# Reshaping an antibody Fv against ribosomal protein L17, one candidate at a time

The target is 50S ribosomal protein L17 from the Parcubacteria group, a protein of the large ribosomal subunit.

Target sequence: MRHRKKRAILDRKSGPRTGLLRSLFRALITYGHITTTTARAKAVRAMAEKALSTASTPTLSHRRILIELTGSPQLVARTIETAKKYEHRNSGYIRIYRRMHRKGDGAQTVTVTLLHN

Starting antibody Fv, heavy chain then light chain: VH: EVQLQESGPSLVKPSQTLSLTCSVTGDSDSDTLRSWIRKFPGNKLEYMGYILDSEVFSYHPSLKSRISITRDTSKNQYYLQLNSVTTEDTATYYCARYPLDYWGQGTSVTVSS VL: DIVLTQSPATLSVTPGDSVSLSCRASQSVGDYFHWYQQKSHESPRLLIKYAKELVSGIPSRFSGSGSGTDFTLSINSVETEDFGMYFCQQSRSPPITFGGGTKLEIK

A model of the two together, with the target as the first chain:
């Protein structure tokens, strides 16, 4: 029998949650606001606060951190531009507004938005 | 090159459901918001809504009771359903991705008896 | 809903003229504000994003300015291919809304 092979091709995804958070962050930065569940809103706020804080000092090493975090060099450029609008702020870039009921499972929904500079 | 293409009926009777498909090719970035926009006679544009996935979507408030946007990532397609149409739903329908940098060519839909 | 009011509704010009198209928002949209061109029988084309960022491939004669509530699209030395409809759009607050359009036509 010559089929001695490792089944070591493991699908080592960071999980759907990481790809989802990247997608939510992209929507938040490019769209300016997104409507989703409370749990997802809190998760993307945490990521966005980290990303915008990092982007406030756009050194080469911080750009690399942002590329790894977001998965998109184009999104990094918009993130840096967005961070410039919070020149005298180190946190509090994101607000969660308004609870809404969605069709489906009845989970509460919220709108996550970038604060007005 | 990102290309989006609408498909579906050009004529729908009042009270029926309008169903459209957007087929996406050349988009390596499948994680953008998939959008539907319509343009009424008289050049008025309306952003109907978006979908990213089953838990991330939003609809224009005036359409909320009648609209559904769904997506099949395995086919690179997303869909518009608009229930209980009237002649006021006559428009050119566009699919696009957000930010609205790529649009389909548009499909004209007439709601008429 | 944030209402976007474009003026003028129609702007008749001769090629070579420089023009400005105005869009006013009913409340502040920051820089979440964008400009589109739509020629006859074509889909809308994004020209300017985030109030002033020229989209790749758009001629440099196009520029955007403004923030908050008052926005301007400027075309320096209009060319014949520039005639058509121009729409503004805000994405600061749901729902996304568009202006009623300005028609740029040959005099």

Nothing here is measured in a laboratory: the structures and the verdicts of better or worse are all computed. Binder residues carry the prefix H: or L: for their chain, and are counted sequentially along it rather than by an antibody scheme. Residues called "target" belong to L17.

The site combines a helix running from about target Gly19 to Tyr31, a strand from His33 to Thr37, and a second helix contributing Arg78 and Lys85. It is rich in positive charge, with target Arg26, Arg40, Arg78 and Lys85 all within reach, but target Tyr31 and Leu24 offer greasier surface. In the starting model, acids on the binder answer the charges: H:Asp29 pairs with target Arg26, H:Asp53 and H:Glu55 with Arg40, and L:Asp31 with Arg78 and Lys85. Tyrosines and aliphatic side chains cover the rest.

Each candidate below is compared with the template, the best design so far. Its substitutions come first, so there is room to guess before reading on.

## 1. H:Phe57Leu/L:Ser28Gly/L:Pro94Arg

H:Phe57, in CDR-H2, packs against target Arg102 and reaches it with a backbone hydrogen bond. L:Pro94, in CDR-L3, packs on target His33. L:Ser28, in CDR-L1, has no steady contact.

As long as these three substitutions are included, the binder is expected to underperform the template, by a plain margin. The template is unchanged. The model does not settle on a pose, so no new contacts can be read. One likely factor is charge: L:Pro94Arg adds a positive side chain to an already positive site.

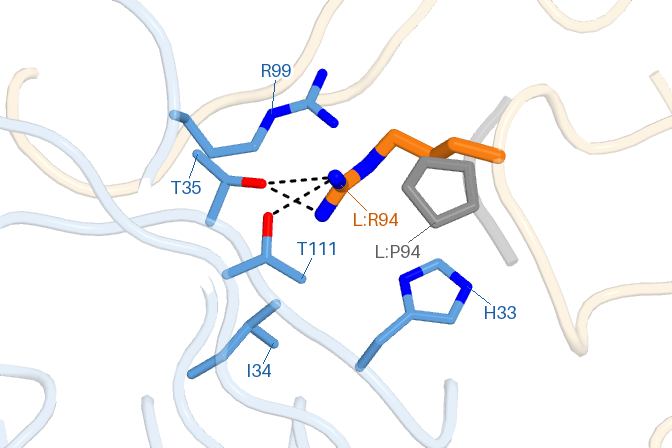
L:Pro94Arg, with the old side chain in gray, the new one in orange and target residues His33, Ile34, Thr35, Arg99 and Thr111 in blue. In every panel, a dashed line is a polar contact in that particular model; some don't hold up in repeat predictions, and the text doesn't count them.

## 2. H:Tyr50Glu

H:Tyr50 sits in CDR-H2, near the middle of the interface. Its ring packs on target Tyr31, and its side chain hydrogen-bonds to the backbone of target Thr35.

The model suggests that H:Tyr50Glu leaves affinity for the target far lower than before, so the tyrosine stays. The interface is no longer placed with confidence. Since this is the only change, the predicted loss belongs to it. Glutamate has no aromatic ring to lay against target Tyr31, which probably matters here.

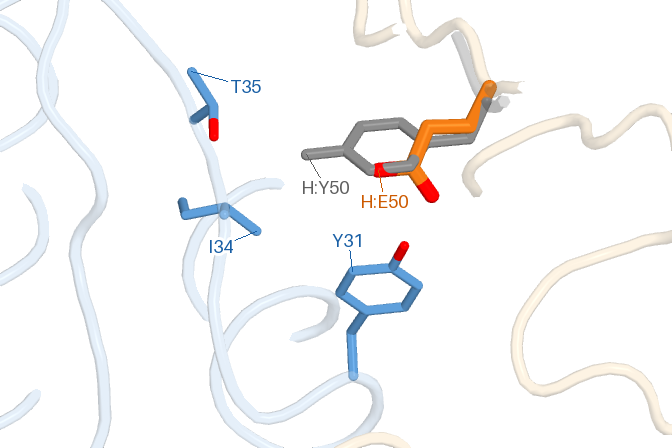
H:Tyr50Glu laid onto the earlier design's pose, with target residues Tyr31, Ile34 and Thr35.

## 3. H:Val56Ile/H:Tyr98Glu/L:Ser28Ala/L:Tyr50Lys

H:Val56, in CDR-H2, packs on target Leu24. H:Tyr98, in CDR-H3, packs on target Thr30 and Tyr31. L:Tyr50, in CDR-L2, hydrogen-bonds to the backbone of target Thr30 and packs on target Arg78. L:Ser28 again touches nothing steadily.

With this set in place, binding is predicted to fall a long way, and the template carries on without it. No reliable pose emerges, and the four changes cannot be separated. L:Tyr50Lys is a reasonable suspect, because it sets a positive charge beside target Arg78.

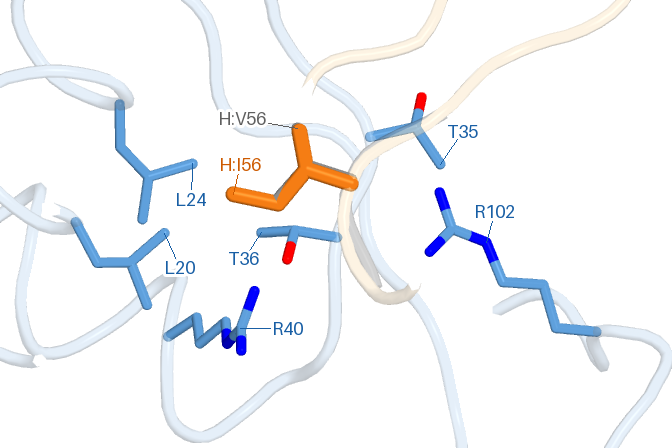
H:Val56Ile laid onto the earlier design's pose, with target residues Leu20, Leu24, Thr35, Thr36, Arg40 and Arg102.

## 4. H:Asp29Asn/H:Asp31Val/L:Tyr32Glu/L:Tyr50Asn

This candidate alters both CDR-H1 and the light chain. H:Asp29 forms a salt bridge with target Arg26, while H:Asp31 hydrogen-bonds to and packs on target Ser23. L:Tyr32, in CDR-L1, hydrogen-bonds to the backbone of target Ile29 and packs on target Tyr31, Gly32 and Leu114. L:Tyr50 has the contacts described above.

As long as the four are included, the binder is expected to underperform the template by a large margin. None is kept. The new contacts are unresolved, and blame cannot be divided among the four. H:Asp29Asn does remove the charge that pairs with target Arg26, a plausible part of the loss.

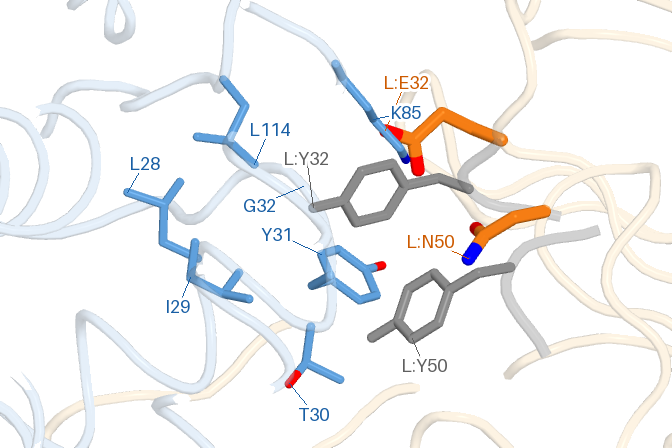
L:Tyr32Glu/L:Tyr50Asn, with target residues Leu28, Ile29, Thr30, Tyr31, Gly32, Lys85 and Leu114.

## 5. H:Ser58Leu

H:Ser58 lies at the edge of the interface, in CDR-H2, and only grazes target Thr35.

The model suggests that H:Ser58Leu leaves affinity about where it was. With no predicted gain, the serine remains in the template. The leucine makes only light contact with target His33 and Thr35, and the salt bridge between L:Glu53 and target Arg78 disappears from the model. A side chain this peripheral probably has little to gain from being greasier.

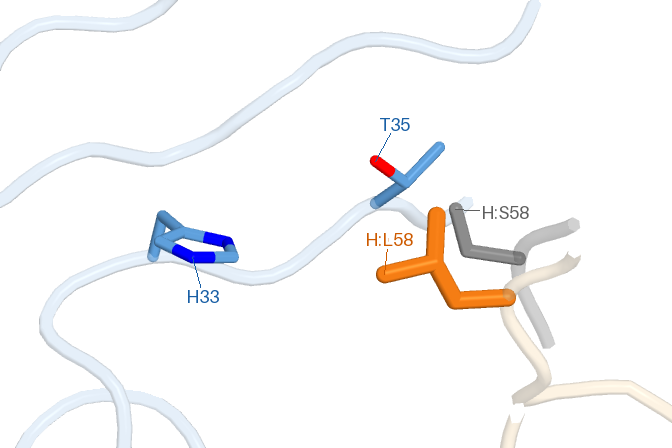
H:Ser58Leu, with target residues His33 and Thr35.

## 6. H:Tyr98Gln

H:Tyr98, in CDR-H3, packs on target Thr30 and Tyr31 but makes no hydrogen bond.

With H:Tyr98Gln in place, binding is predicted to rise, and this single substitution enters the template. The glutamine still packs on target Thr30 and Tyr31, and now hydrogen-bonds to target Thr30 and to the backbone of target Arg26. Two light-chain contacts vanish: L:Glu53 with target Arg78, and L:Arg92 with target Thr113. The likely benefit is a neutral side chain that adds polar contacts while keeping the packing.

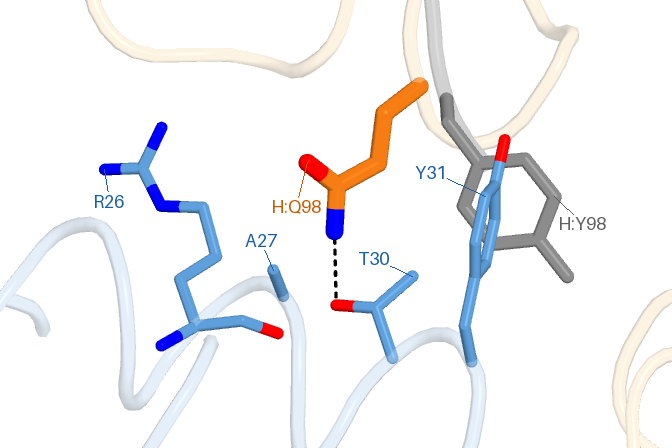
H:Tyr98Gln, with target residues Arg26, Ala27, Thr30 and Tyr31.

## 7. H:Leu52Phe/L:Tyr32Asp/L:Lys49Asn/L:Glu53Ser

H:Leu52, in CDR-H2, packs on target Ser23. L:Tyr32 hydrogen-bonds to the backbone of target Ile29 and packs on target Thr30, Tyr31 and Gly32. L:Glu53, in CDR-L2, now merely brushes target Arg78, and framework residue L:Lys49 has no steady contact.

As long as this combination is included, the binder is expected to fall far short of the template, which stays put. The pose is too uncertain to show replacement contacts. L:Tyr32Asp gives up an aromatic ring that covers several target residues, a probable contributor, though the group hides each share.

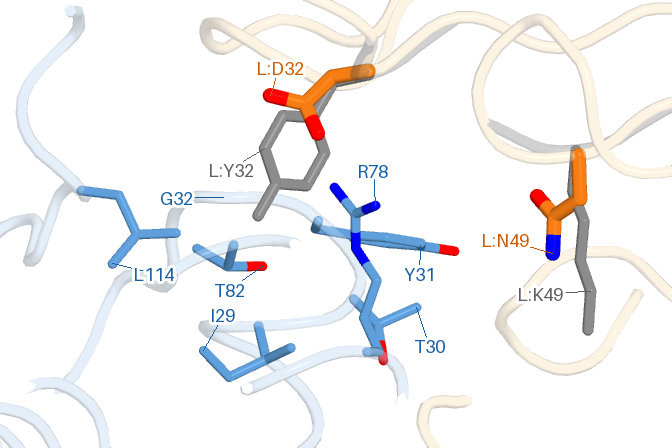
L:Tyr32Asp/L:Lys49Asn laid onto the earlier design's pose, with target residues Ile29, Thr30, Tyr31, Gly32, Arg78, Thr82 and Leu114.

## 8. H:Tyr50Trp/L:Gly30Asp/L:Asp31Leu

H:Tyr50 holds its side-chain hydrogen bond to the backbone of target Thr35. L:Asp31, in CDR-L1, forms salt bridges with target Arg78 and Lys85 and packs on Lys85. Its neighbor L:Gly30 has no steady contact.

The model suggests that this trio leaves affinity far lower than before, and the template does not change. Again the binder is not placed reliably. L:Asp31Leu removes the acid facing two positive target residues, which may explain part of the drop, but the trio cannot be untangled.

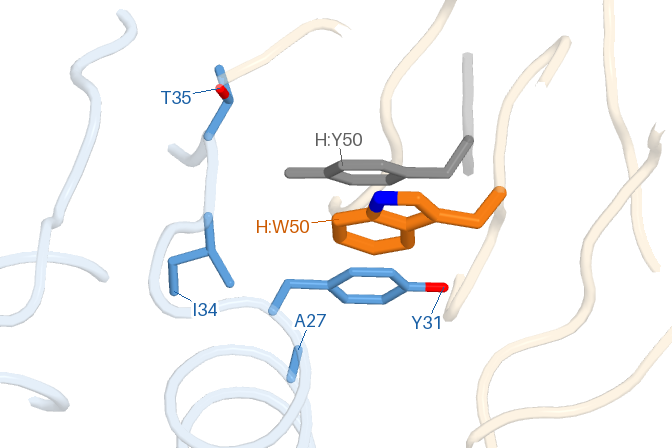
H:Tyr50Trp, with target residues Ala27, Tyr31, Ile34 and Thr35.

## 9. H:Asp29Glu/H:Asp31Glu/L:Val29Thr/L:Tyr32Val

Here both CDR-H1 acids keep their charge but grow longer. H:Asp29 pairs with target Arg26, and H:Asp31 hydrogen-bonds to target Ser23. L:Tyr32 has the same contacts as in candidate 7, and L:Val29 has none that are steady.

With these four in place, binding is predicted to fall sharply, so all are dropped. No dependable contacts replace the old ones. Valine at L:32 lacks both the ring and the hydroxyl of tyrosine, a likely cost, but the lengthened acids could also contribute.

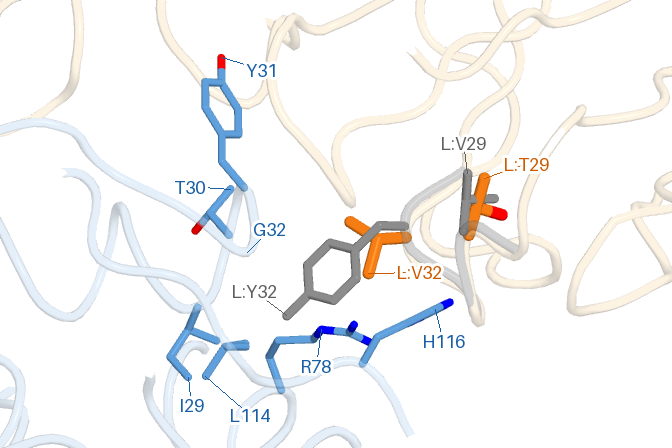
L:Tyr32Val/L:Val29Thr laid onto the earlier design's pose, with target residues Ile29, Thr30, Tyr31, Gly32, Arg78, Leu114 and His116.

## 10. H:Tyr50Trp/H:Ser54Asp/L:Gly30Pro/L:Ser93Gly

H:Tyr50Trp returns in different company. The tyrosine still hydrogen-bonds to the backbone of target Thr35. H:Ser54, in CDR-H2, skims target Arg102, L:Ser93, in CDR-L3, skims target His33, and L:Gly30 is free of steady contact.

As long as these substitutions are included, the binder is expected to trail the template by a large margin. The template is kept, and the model offers no trustworthy new interface. Tryptophan is bulkier than tyrosine and lacks its hydroxyl, so it may suit this central position poorly, but the other changes cloud the reading.

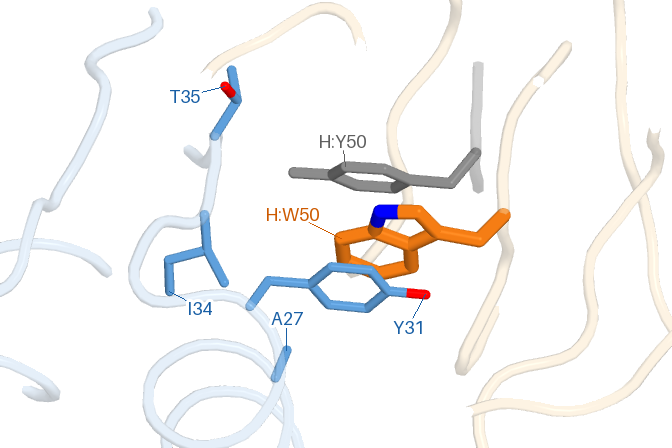
H:Tyr50Trp, with target residues Ala27, Tyr31, Ile34 and Thr35.

## 11. H:Asp31Leu

H:Asp31 is tested alone. In the current template it hydrogen-bonds to target Ser23 and packs against it.

The model suggests that H:Asp31Leu leaves affinity far lower than before, and the aspartate stays. The pose is lost, and this time one substitution accounts for the whole predicted drop. Leucine's side chain cannot make the hydrogen bond to target Ser23, which is probably part of the cost in this template.

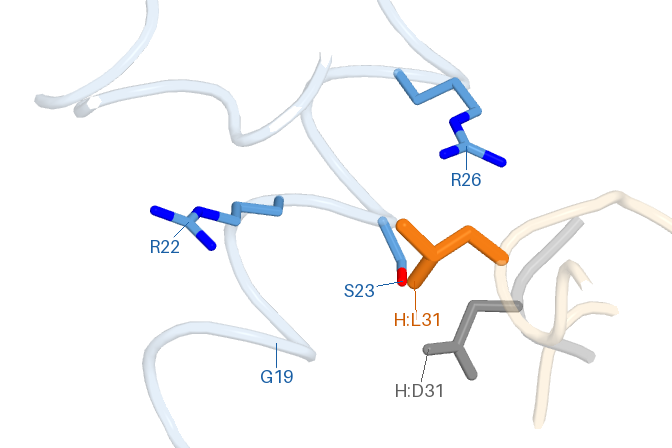
H:Asp31Leu laid onto the earlier design's pose, with target residues Gly19, Arg22, Ser23 and Arg26.

## 12. H:Ser54Ala/H:Val56Thr/H:Pro99Leu/L:Ile96Phe

H:Val56 packs on target Leu24 and Ile34. H:Pro99, in CDR-H3, lightly touches target Thr30 and Tyr31. L:Ile96, in CDR-L3, packs on target Tyr31 and His33, and H:Ser54 still only skims target Arg102.

With this set in place, binding is predicted to rise, and all four substitutions join the template. H:Thr56 keeps the old packing, adds target Thr36, and hydrogen-bonds to target Thr36 and Arg40. H:Leu99 packs on target Thr30, and its backbone hydrogen-bonds to target Tyr31. L:Phe96 holds the same neighbors as before, while H:Ala54 changes little. Threonine's mix of methyl and hydroxyl plausibly suits a spot that is part greasy and part polar, though the gain belongs to the group.

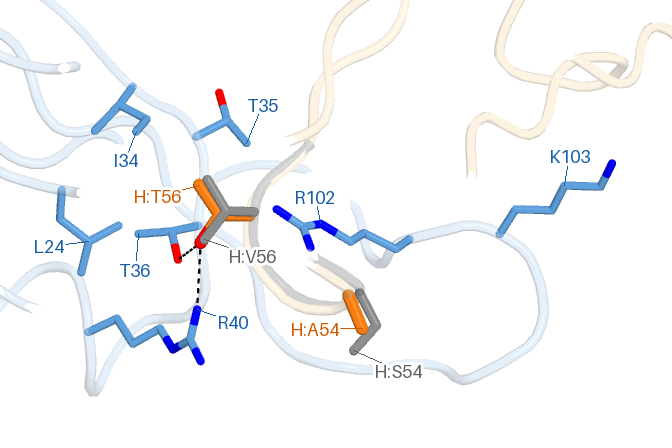
H:Val56Thr/H:Ser54Ala, with target residues Leu24, Ile34, Thr35, Thr36, Arg40, Arg102 and Lys103.

## 13. H:Thr32Val/H:Leu52Tyr/H:Ser58Glu/L:Arg92Leu

H:Leu52 packs on target Ser23, while H:Thr32, in CDR-H1, and H:Ser58 make only slight contact with target Arg26 and Thr35. L:Arg92, in CDR-L3, hydrogen-bonds through its backbone to target His33 and through its side chain to the backbone of target Leu114.

As long as the four are included, the binder is expected to underperform the template, plainly but not drastically. They are set aside. Some contacts look attractive: H:Tyr52 packs on target Leu20, Ser23 and Leu24, and H:Glu58 forms a salt bridge with target Arg99. But L:Leu92 only packs on target His116, and the salt bridge from H:Asp29 to target Arg26 is gone. Those lost polar contacts may outweigh the new ones.

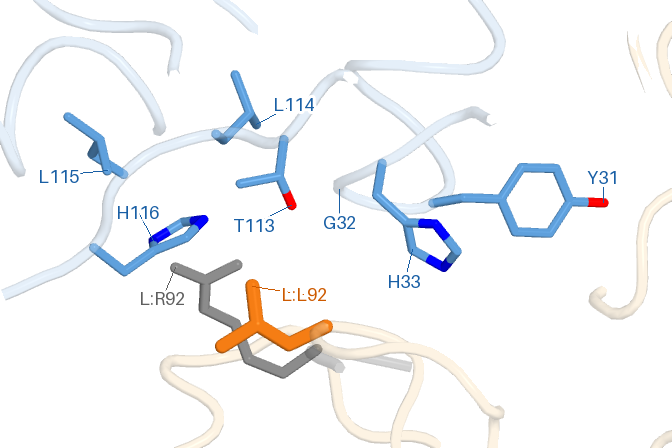
L:Arg92Leu, with target residues Tyr31, Gly32, His33, Thr113, Leu114, Leu115 and His116.

## 14. H:Leu33Ile/L:Gly30Ser/L:Ser91Thr

H:Leu33, in CDR-H1, packs on target Ala27 and Tyr31. L:Ser91, in CDR-L3, packs on target Tyr31 and makes a backbone hydrogen bond to target His33. L:Gly30 has no steady contact.

The model suggests that this trio leaves affinity higher than before, and it is carried forward whole. H:Ile33 keeps the packing of leucine, and L:Thr91 stays on target Tyr31 but loses the backbone hydrogen bond. L:Ser30 gains a hydrogen bond to target Lys85, and L:Tyr32 now reaches target His116. The added polar contact from L:Ser30 is a plausible help, but nothing isolates it.

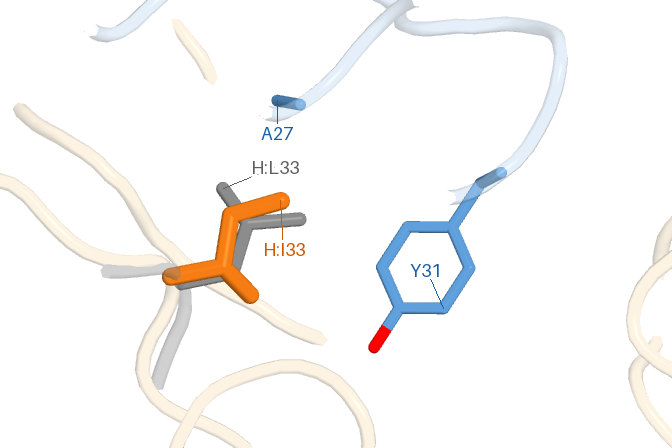
H:Leu33Ile, with target residues Ala27 and Tyr31.

## 15. H:Ile33Gln/H:Asp53Ile/H:Glu55Thr/L:Thr91Gln

H:Asp53 and H:Glu55, both in CDR-H2, form salt bridges with target Arg40. H:Glu55 also packs on target Thr37 and Arg40, and its backbone hydrogen-bonds to target Thr36 and Arg102. H:Ile33 packs on target Ala27 and Tyr31, and L:Thr91 on Tyr31.

With these in place, binding is predicted to fall steeply, and the template holds. The interface cannot be modelled with confidence. Two of the changes strip away both acids that answer target Arg40, a likely share of the loss.

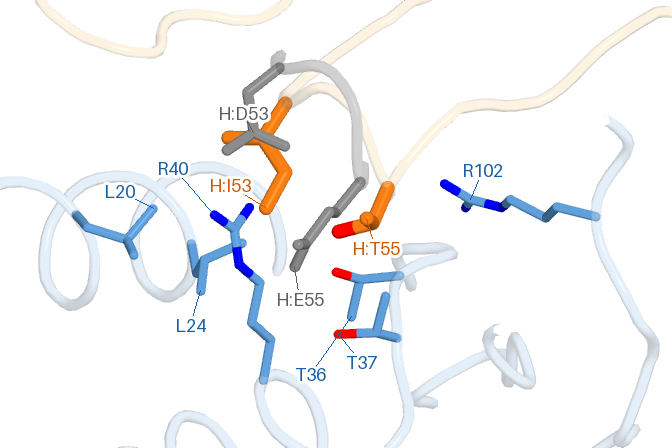
H:Glu55Thr/H:Asp53Ile laid onto the earlier design's pose, with target residues Leu20, Leu24, Thr36, Thr37, Arg40 and Arg102.

## 16. H:Asp29Gln/H:Asp53Trp/L:Lys49Thr/L:Pro94His

H:Asp29 and H:Asp53 hold salt bridges with target Arg26 and Arg40. L:Pro94 packs on target His33, and L:Lys49 has no steady contact.

As long as this set is included, the binder is expected to underperform the template heavily, so none of it is adopted. H:Gln29 grazes target Arg26, and H:Trp53 turns to packing on target Leu20. L:His94 still packs on target His33. H:Asp31 picks up a salt bridge with target Arg26, but H:Tyr50 loses its hydrogen bond to the backbone of target Thr35. Giving up two acids in such a positive site probably hurts.

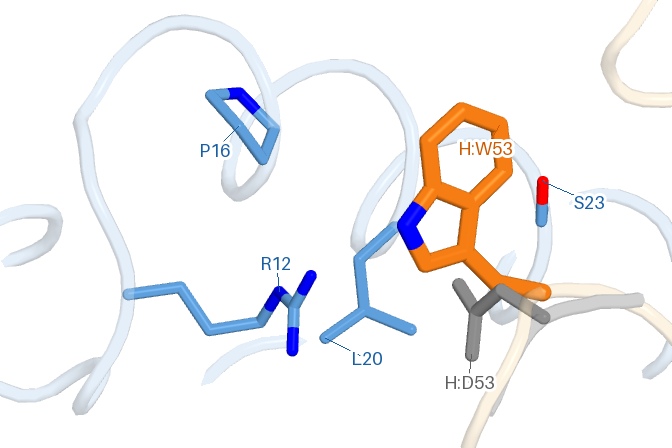
H:Asp53Trp, with the old binder laid onto the new pose and target residues Arg12, Pro16, Leu20 and Ser23.

## 17. H:Asp31Leu/H:Thr32Ile/H:Phe57Trp/L:Lys52Ser

H:Asp31Leu reappears, but the surroundings have shifted: the aspartate now barely meets target Ser23 and Arg26. H:Thr32 packs on target Arg26. H:Phe57 packs on target Arg102, with backbone hydrogen bonds to it and to the backbone of target Thr35. L:Lys52, in CDR-L2, has no steady contact.

The model suggests that these four leave affinity higher than before, and they enter the template. H:Leu31 packs on target Gly19, and its backbone hydrogen-bonds to target Ser23 and Arg26. H:Ile32 still packs on Arg26. H:Trp57 keeps the backbone pairing with target Thr35 but loses target Arg102. With less contact to forfeit, leucine may be easier to accommodate here than in candidate 11.

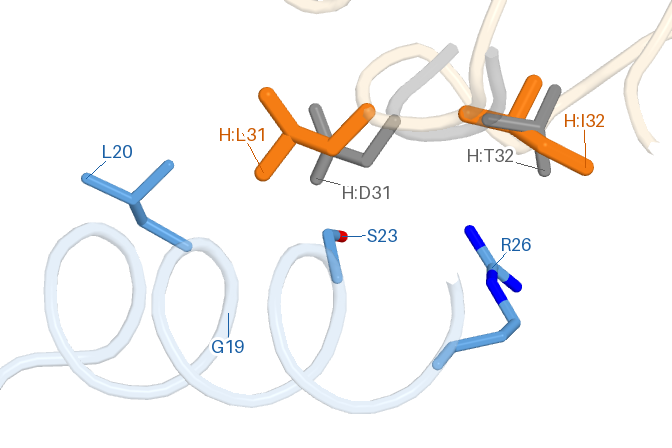
H:Asp31Leu/H:Thr32Ile, with target residues Gly19, Leu20, Ser23 and Arg26.

## The final design

The template after candidate 17 is the overall best, predicted to bind far better than the starting antibody. It combines the substitutions from candidates 6, 12, 14 and 17.

Final antibody Fv, heavy chain then light chain: VH: EVQLQESGPSLVKPSQTLSLTCSVTGDSDSLIIRSWIRKFPGNKLEYMGYILDAETWSYHPSLKSRISITRDTSKNQYYLQLNSVTTEDTATYYCARQLLDYWGQGTSVTVSS VL: DIVLTQSPATLSVTPGDSVSLSCRASQSVSDYFHWYQQKSHESPRLLIKYASELVSGIPSRFSGSGSGTDFTLSINSVETEDFGMYFCQQTRSPPFTFGGGTKLEIK

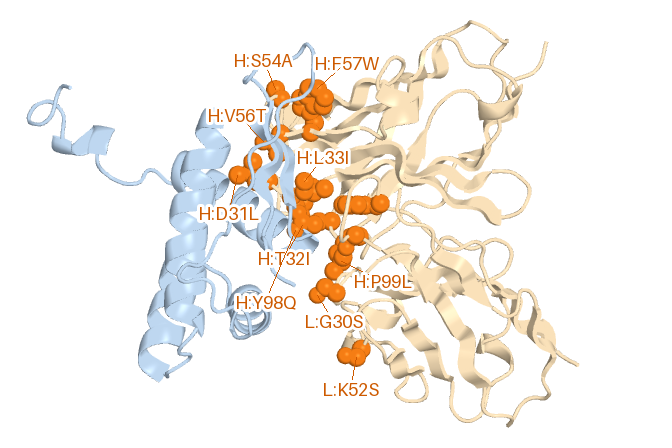
The whole final complex, with the target in pale blue, the binder in pale orange and the side chains that differ from the start as orange spheres.

## What this target wants from a binder

The predictions favor acids opposite the target's positive residues. H:Asp29 faces target Arg26, H:Asp53 and H:Glu55 face Arg40, and L:Asp31 faces Arg78 and Lys85. Every candidate that replaces one of them is predicted to do far worse, even when H:Asp29 becomes glutamate, though always alongside other changes.

They also favor tyrosine at three positions. At H:50 the evidence is firmest, since glutamate fails there alone; tryptophan fails only in groups. L:Tyr32 and L:Tyr50 are never replaced without a large predicted loss, but never singly either.

Around target Thr30 and Tyr31, a neutral polar side chain suits H:98, where glutamine helps by itself. Aliphatic or aromatic side chains at H:33, H:99 and L:96 fit the winning groups, as does threonine at H:56, beside target Leu24, Thr36 and Arg40.

H:31 carries a caution. Leucine there is predicted to be ruinous in one template and acceptable in another, so a verdict on a substitution belongs to the background in which it is tried. The edge position H:58 offers little: leucine changes almost nothing, and glutamate sits in a losing group.

What to avoid, then, is giving up the acids that face arginine or lysine, trading away the central tyrosines, and adding positive charge near target His33 or Arg78. That last warning is the more tentative, because both substitutions behind it arrived in company.